Variants of a minibinder against 50S ribosomal protein L30e

Target, 50S ribosomal protein L30e: MNKMDITKELGRVLSTGKVYMGFKEAMKRDDAKMFIVSNDCPKKKEVMNLAGDKPVFVYSGGSLELGSICKKPFSISVMAIVDEGTSNILNIGK

Starting binder, 83 residues: ENKSVAELLADLALYVNTFEDYRERVFGSGGLPPPSATDRRELQVYINAFERGIADLEAAGVSPEELAEARKALAEARRAHDQ

The two are predicted to dock like this:
Amino acid sequence: MNKMDITKELGRVLSTGKVYMGFKEAMKRDDAKMFIVSNDCPKKKEVMNLAGDKPVFVYSGGSLELGSICKKPFSISVMAIVDEGTSNILNIGK
Amino acid sequence: ENKSVAELLADLALYVNTFEDYRERVFGSGGLPPPSATDRRELQVYINAFERGIADLEAAGVSPEELAEARKALAEARRAHDQ
Repeated sequence: MNKMDITKELGRVLSTGKVYMGFKEAMKRDDAKMFIVSNDCPKKKEVMNLAGDKPVFVYSGGSLELGSICKKPFSISVMAIVDEGTSNILNIGK
Repeated sequence: ENKSVAELLADLALYVNTFEDYRERVFGSGGLPPPSATDRRELQVYINAFERGIADLEAAGVSPEELAEARKALAEARRAHDQ
């Protein structure tokens, strides 16, 4: 399979799945399947520590680009994927 | 838009939570350097969202205690924006 289009897969998870945004809200989710952090996230280490064995994907772009992909008017540094819906987002980075 | 009180609270909490992330990324826990044009635009997004969310929830009778965190965030966003 060619390189995953994160813009398309995030769109699918936002429309058909369940996602939480923000460090505090995302890390509360014990039902999270994976976490996504922006490249400029100052809390990458904390996310990796709190995630335990759950995957953490570091998006190559910054918080502004991640927010734009998610169609939010604000930047996003941390998000939790609880339900991937129809997306292939859980396979990102593999 | 006809959102329930629960939806209004969730929307406001989303902005508060993401503002905390934004503040730590851009300003850290230290001082408030003069914001860039991009920062002023994003800070204005937060200010508008906090002002509208607080006003809508006040009109719905939500207690000042439930709005305290958002008001603190609004004050912080205004200070950063006007730096």

The site combines a hydrophobic patch, formed by target Met21, Pro73 and Phe74, with polar and charged neighbours that include Lys24, Asp40, Lys43, Ser63 and Ser75. Much of it lies in loops, and the binder meets it mainly with its first two helices. All structures and binding outcomes here are computed rather than measured. Edits are always to the binder, and each round builds on the working design, the best variant so far.

1. The binder bearing aspartate 21 to isoleucine and valine 45 to phenylalanine is predicted to stick to the target far worse than the starting design. Asp21, on helix 1, lies against target Gly22 and Phe23 and hydrogen-bonds to the Phe23 backbone, while Val45, on helix 2, rests on target Pro73. Isoleucine cannot make that bond, and phenylalanine may crowd the proline, but the variant has no reliable placement to confirm either idea. Neither edit is kept.

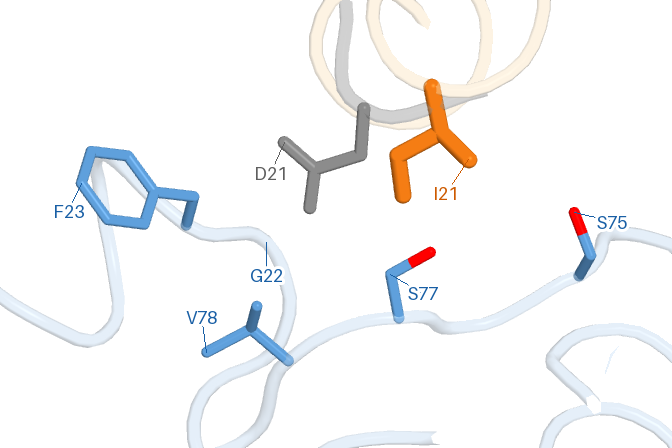
Aspartate 21 to isoleucine, overlaid on the earlier pose, with the old side chain gray, the new one orange and target residues including Gly22 and Phe23 blue. Here and below, any dashes link polar atoms that lie close in one sampled model; only those that persist from model to model count as bonds in the text.

2. Swap in leucine 14 to tyrosine and arginine 25 to lysine, and predicted binding ends up far weaker. On helix 1, Leu14 covers target Met21 and Phe74, and Arg25 forms a salt bridge with target Asp40 and hydrogen bonds with Ser63 and Ser75. The variant's position is uncertain. Lysine keeps the charge but lacks arginine's branched hydrogen-bonding group, and tyrosine adds bulk, so either could be responsible. Both are dropped.

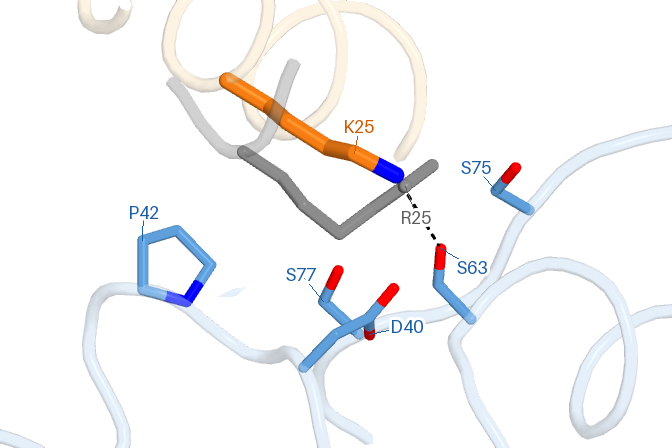
Arginine 25 to lysine, with target Asp40, Pro42, Ser63 and Ser75.

3. Glutamate 20 to methionine with threonine 38 to asparagine: a large predicted regression from the working design. Glu20 pairs with target Lys24, whereas Thr38, on helix 2, only grazes target Leu64. Losing the salt bridge is a plausible cost, though no dependable complex emerges and the edits cannot be separated. The working design stands.

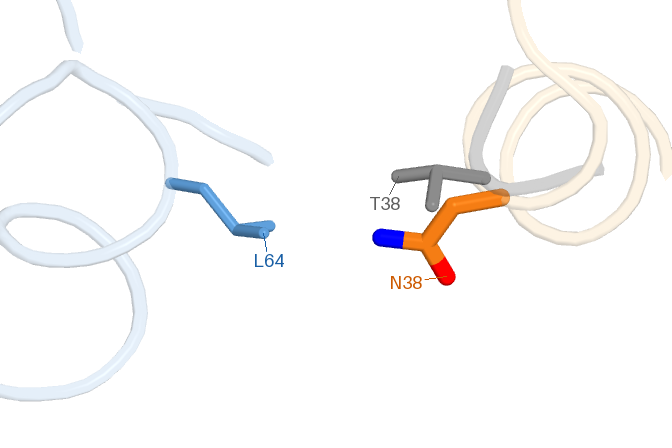
Threonine 38 to asparagine, overlaid on the earlier pose beside target Leu64.

4. There is reason to expect that asparagine 17 to glycine and glutamate 42 to glutamine make binding weaker. Glu42, on helix 2, lies against target Phe74 and hydrogen-bonds to both the backbone and side chain of Ser75. Gln42 sits on target Leu64 instead, and Gly17 gives up light contact with target Lys24 and Glu25. Binder Arg25 also loses its Ser75 bond and Ser63 packing, and binder Glu69 its salt bridge to Lys24. The carboxylate may organize this network, although glycine could also loosen helix 1. Neither edit is kept.

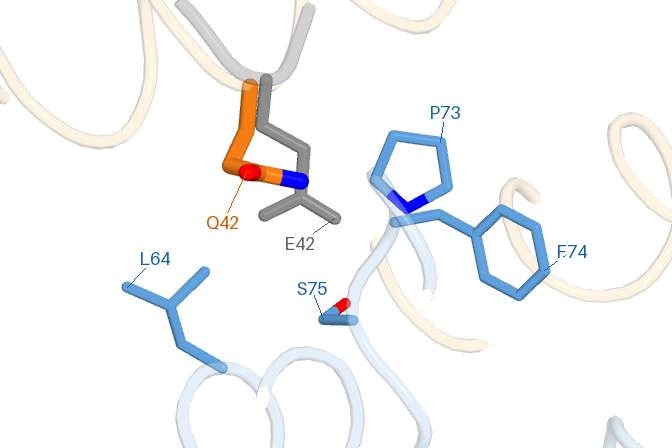
Glutamate 42 to glutamine, with target Leu64, Phe74 and Ser75.

5. Given aspartate 21 to phenylalanine and glutamate 42 to threonine, the variant is expected to fall far short of the working design. Both carboxylates that bond to the target backbone, at Phe23 and Ser75, are gone, and the binder cannot be placed with confidence. Phenylalanine offers no equivalent acceptor, and threonine is probably too short to reach. Both are discarded.

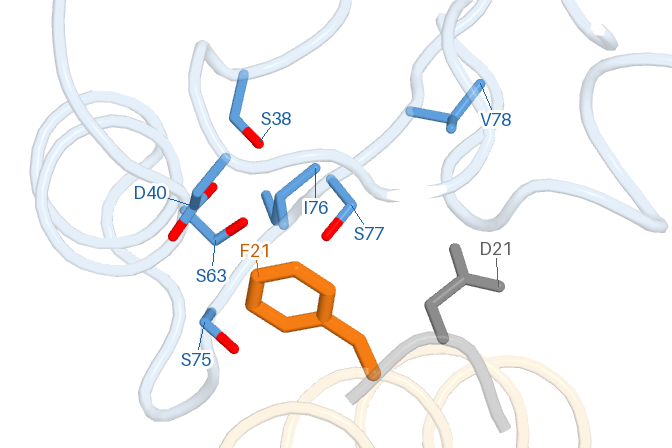
Aspartate 21 to phenylalanine, overlaid on the earlier pose near target Asp40, Ser75, Ser77 and Val78.

6. With glutamate 1 to serine and threonine 38 to alanine, predicted binding improves. Position 1, in the terminal loop, has no lasting target contact before or after, and Ala38 loses the slight touch on target Leu64. The contacts do not explain the gain, though alanine's preference for helices might contribute. Both edits enter the working design.

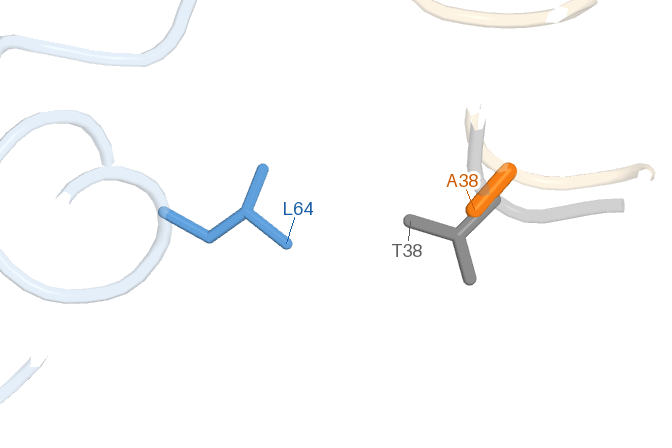
Threonine 38 to alanine, beside target Leu64.

7. The binder bearing glutamate 20 to glutamine and arginine 25 to asparagine is predicted to hold the target far less well than the working design. Glutamine removes the charge that pairs with target Lys24, and asparagine probably cannot span the distance to target Asp40, Ser63 and Ser75. With no trustworthy pose, both explanations remain inferences. Neither edit is kept.

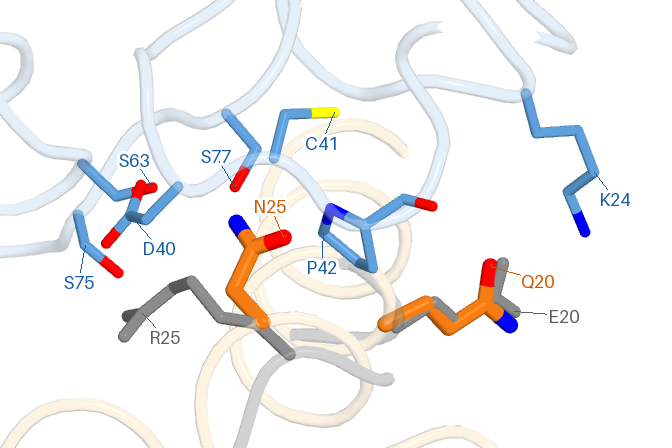
Arginine 25 to asparagine and glutamate 20 to glutamine, overlaid on the earlier pose with target Lys24, Asp40, Ser63 and Ser75.

8. Swap in threonine 18 to valine and arginine 52 to lysine, and the result is a stronger predicted binder. Val18, on helix 1, meets target Met21 and Phe74 just as threonine does, but carries a methyl in place of the hydroxyl, which should suit this nonpolar patch. Position 52, on helix 2, makes no stable contact with either side chain. Valine is thus the likelier contributor, though it is not tested alone. Both are carried forward.

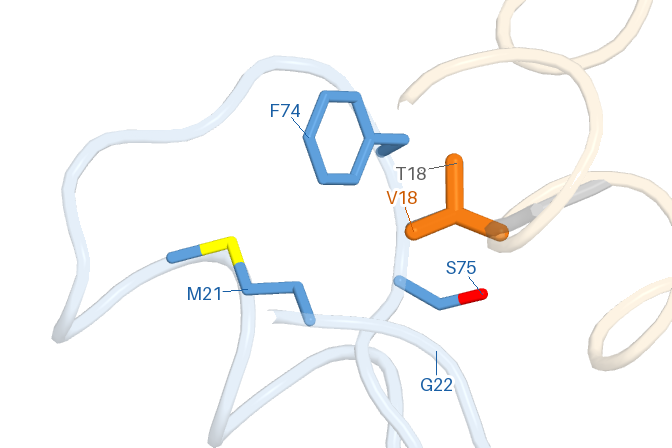
Threonine 18 to valine, with target Met21 and Phe74.

9. Valine 18 to asparagine with valine 45 to arginine: a large regression in computed binding. Asn18 still touches target Met21 and Phe74, Arg45 stays on target Pro73 and adds a hydrogen bond to its backbone, and binder Asn17 settles against target Glu25. The added contacts may not repay the cost of stripping water from polar groups at a hydrophobic surface. Both valines stay.

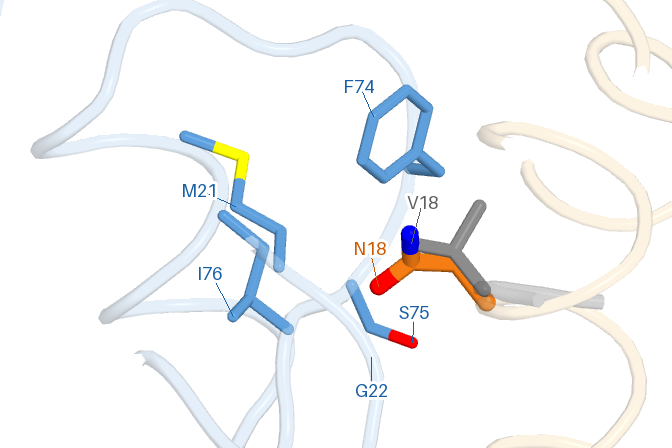
Valine 18 to asparagine, with target Met21 and Phe74.

10. Valine 18 to alanine and valine 45 to threonine can be expected to make binding much weaker. Ala18 keeps target Phe74 but no longer reaches Met21, and Thr45 brings a hydroxyl to the contact with target Pro73. Binder Tyr15 gains contact with Pro73, and Asn17 with target Glu25, apparently without making up for the thinner hydrophobic cover. The working design is unchanged.

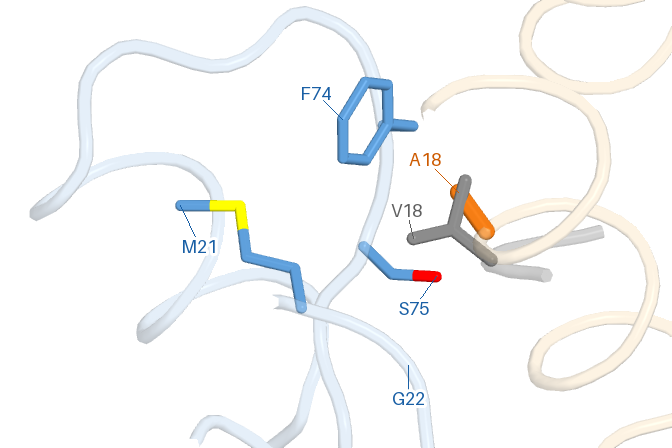
Valine 18 to alanine, with target Met21 and Phe74.

11. Given tyrosine 22 to phenylalanine and alanine 49 to leucine, the variant is expected to surpass the working design. Leu49 reaches from helix 2 to target Phe74, which alanine does not steadily contact. Either ring at position 22 only brushes target Ser75, and binder Arg25 stops packing against target Ser63. Fuller enclosure of Phe74 is a plausible reason for the gain, though removing the tyrosine hydroxyl may also matter. Both edits are kept.

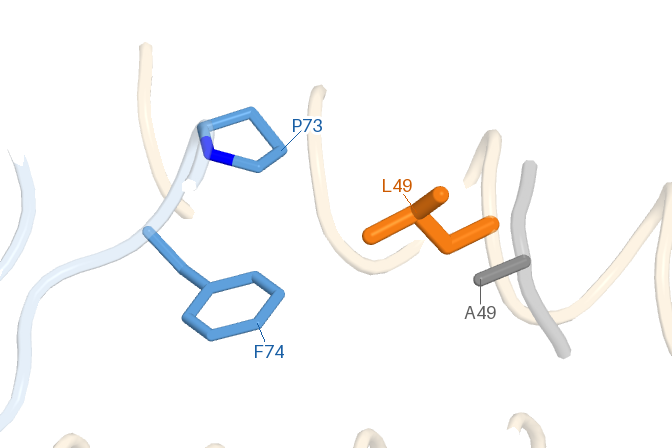
Alanine 49 to leucine, with target Pro73 and Phe74.

12. With aspartate 21 to threonine and glutamate 42 to tryptophan, predicted binding suffers badly. As in round 5, the acids facing target Phe23 and Ser75 are both replaced, and no convincing complex results. Threonine's hydroxyl may be a poor substitute for a carboxylate, and tryptophan may be too bulky beside the target loop. Both are dropped.

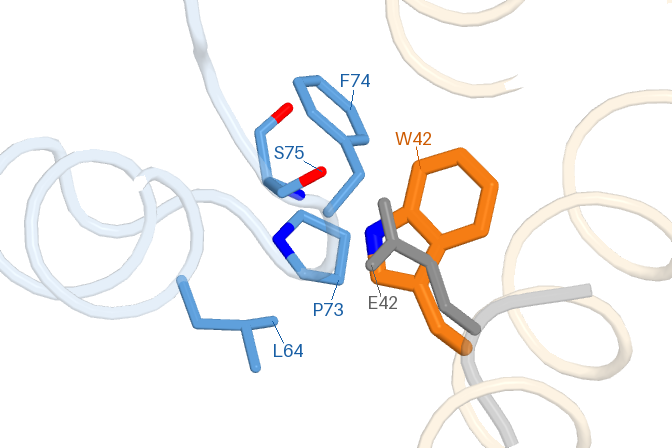
Glutamate 42 to tryptophan, overlaid on the earlier pose with target Leu64, Phe74 and Ser75.

13. The binder bearing asparagine 17 to phenylalanine and leucine 49 to methionine is modelled as sticking less well than the working design. Phe17 rests on target Glu25, where asparagine only skims the surface, and Met49 keeps the contact with target Phe74. Binder Arg25 regains its packing on Ser63, but Glu20 loses its salt bridge to target Lys24. That loss, or methionine's greater flexibility, could explain the decline. Neither edit is kept.

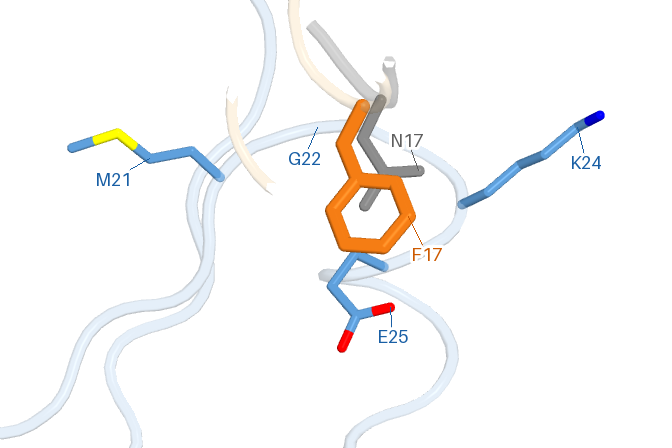
Asparagine 17 to phenylalanine, with target Met21, Lys24 and Glu25.

14. Swap in aspartate 21 to glutamine and tyrosine 46 to phenylalanine, and computed binding ends up far weaker. Phe46, on helix 2, preserves the contact with target Phe74. The longer Gln21 stays by target Gly22 but leaves Phe23, bonding to the backbone of Ser77 and Val78 instead. These bonds may not replace the original one, although the lost tyrosine hydroxyl could also count. The working design stands.

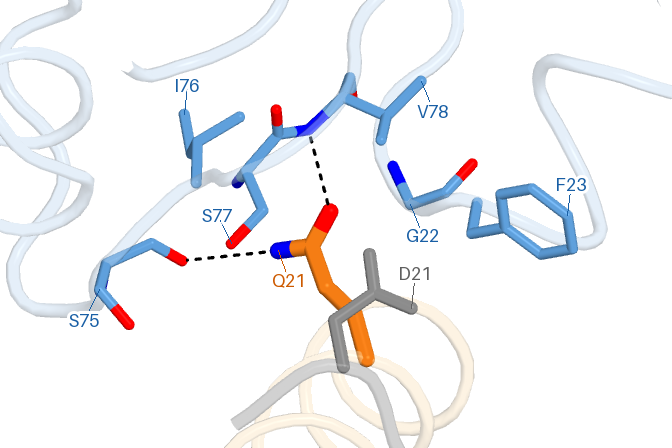
Aspartate 21 to glutamine, with target Gly22, Phe23, Ser77 and Val78.

15. Valine 18 to glutamine with aspartate 21 to isoleucine: a steep predicted regression. The variant has no well-defined pose. In the working design's arrangement, a polar amide would face target Met21 and Phe74, and a hydrocarbon would face the Phe23 backbone, a likely mismatch in both places. Both edits are discarded.

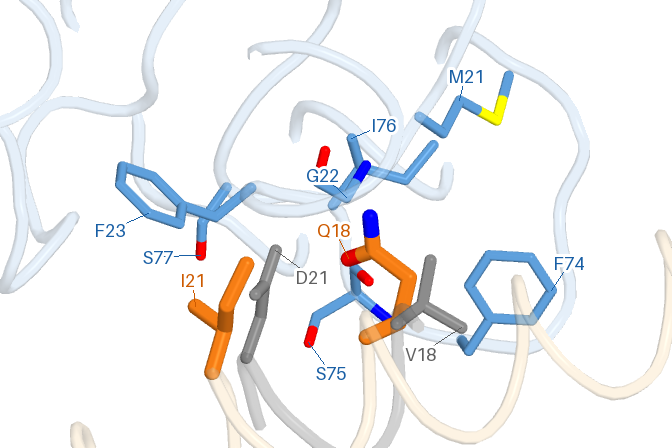
Valine 18 to glutamine and aspartate 21 to isoleucine, with target Met21, Phe23 and Phe74.

16. There is reason to expect that aspartate 21 to isoleucine and glutamate 42 to tyrosine make binding far weaker. The binder's placement is again unresolved. Isoleucine cannot bond to the target Phe23 backbone, and tyrosine is unlikely to reproduce glutamate's hold on target Ser75. Neither edit is kept.

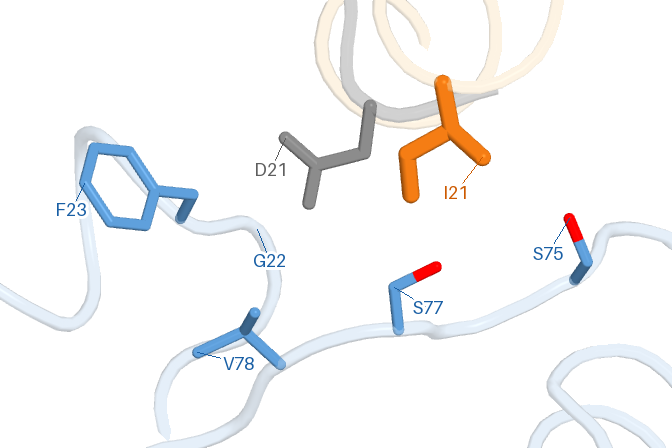
Aspartate 21 to isoleucine, overlaid on the earlier pose with target Gly22, Phe23 and Ser75.

The best design is the variant from round 11, which differs from the start by Ser1, Val18, Phe22, Ala38, Leu49 and Lys52. Its predicted binding is far better than the start's, and its interface is modelled with confidence.

Final binder: SNKSVAELLADLALYVNVFEDFRERVFGSGGLPPPSAADRRELQVYINLFEKGIADLEAAGVSPEELAEARKALAEARRAHDQ

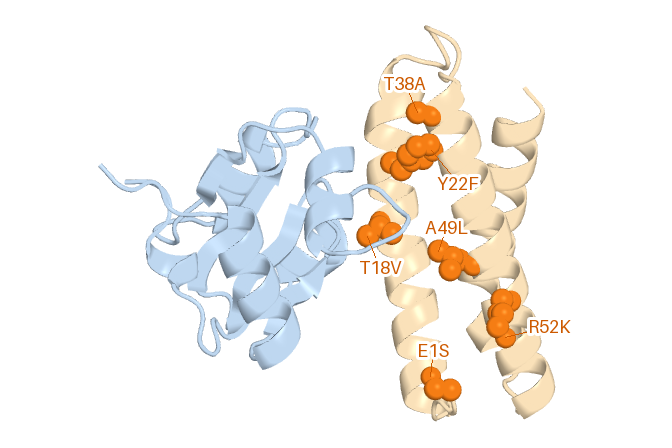
The whole final complex, with the target pale blue, the binder pale orange and side chains that differ from the start as orange spheres.

Against this target, the predictions favor a hydrophobic cradle around target Phe74, built from binder Leu14, Tyr15, Val18, Tyr46 and Leu49. Leu14 and Val18 also cover target Met21, and Val45 covers Pro73. Beside the cradle they favor polar groups of a particular length and charge: Asp21 for the target Phe23 backbone, Glu42 for Ser75, Arg25 for the surface formed by Asp40, Ser63 and Ser75, and Glu20 for Lys24.

They disfavor polar or smaller replacements for Val18, polar or bulky ones for Val45, and every replacement tried for those four charged residues, even similar ones such as lysine for arginine or glutamine for glutamate. Because the edits come in pairs, each preference is an inference, best supported where it recurs, at positions 18, 21 and 42.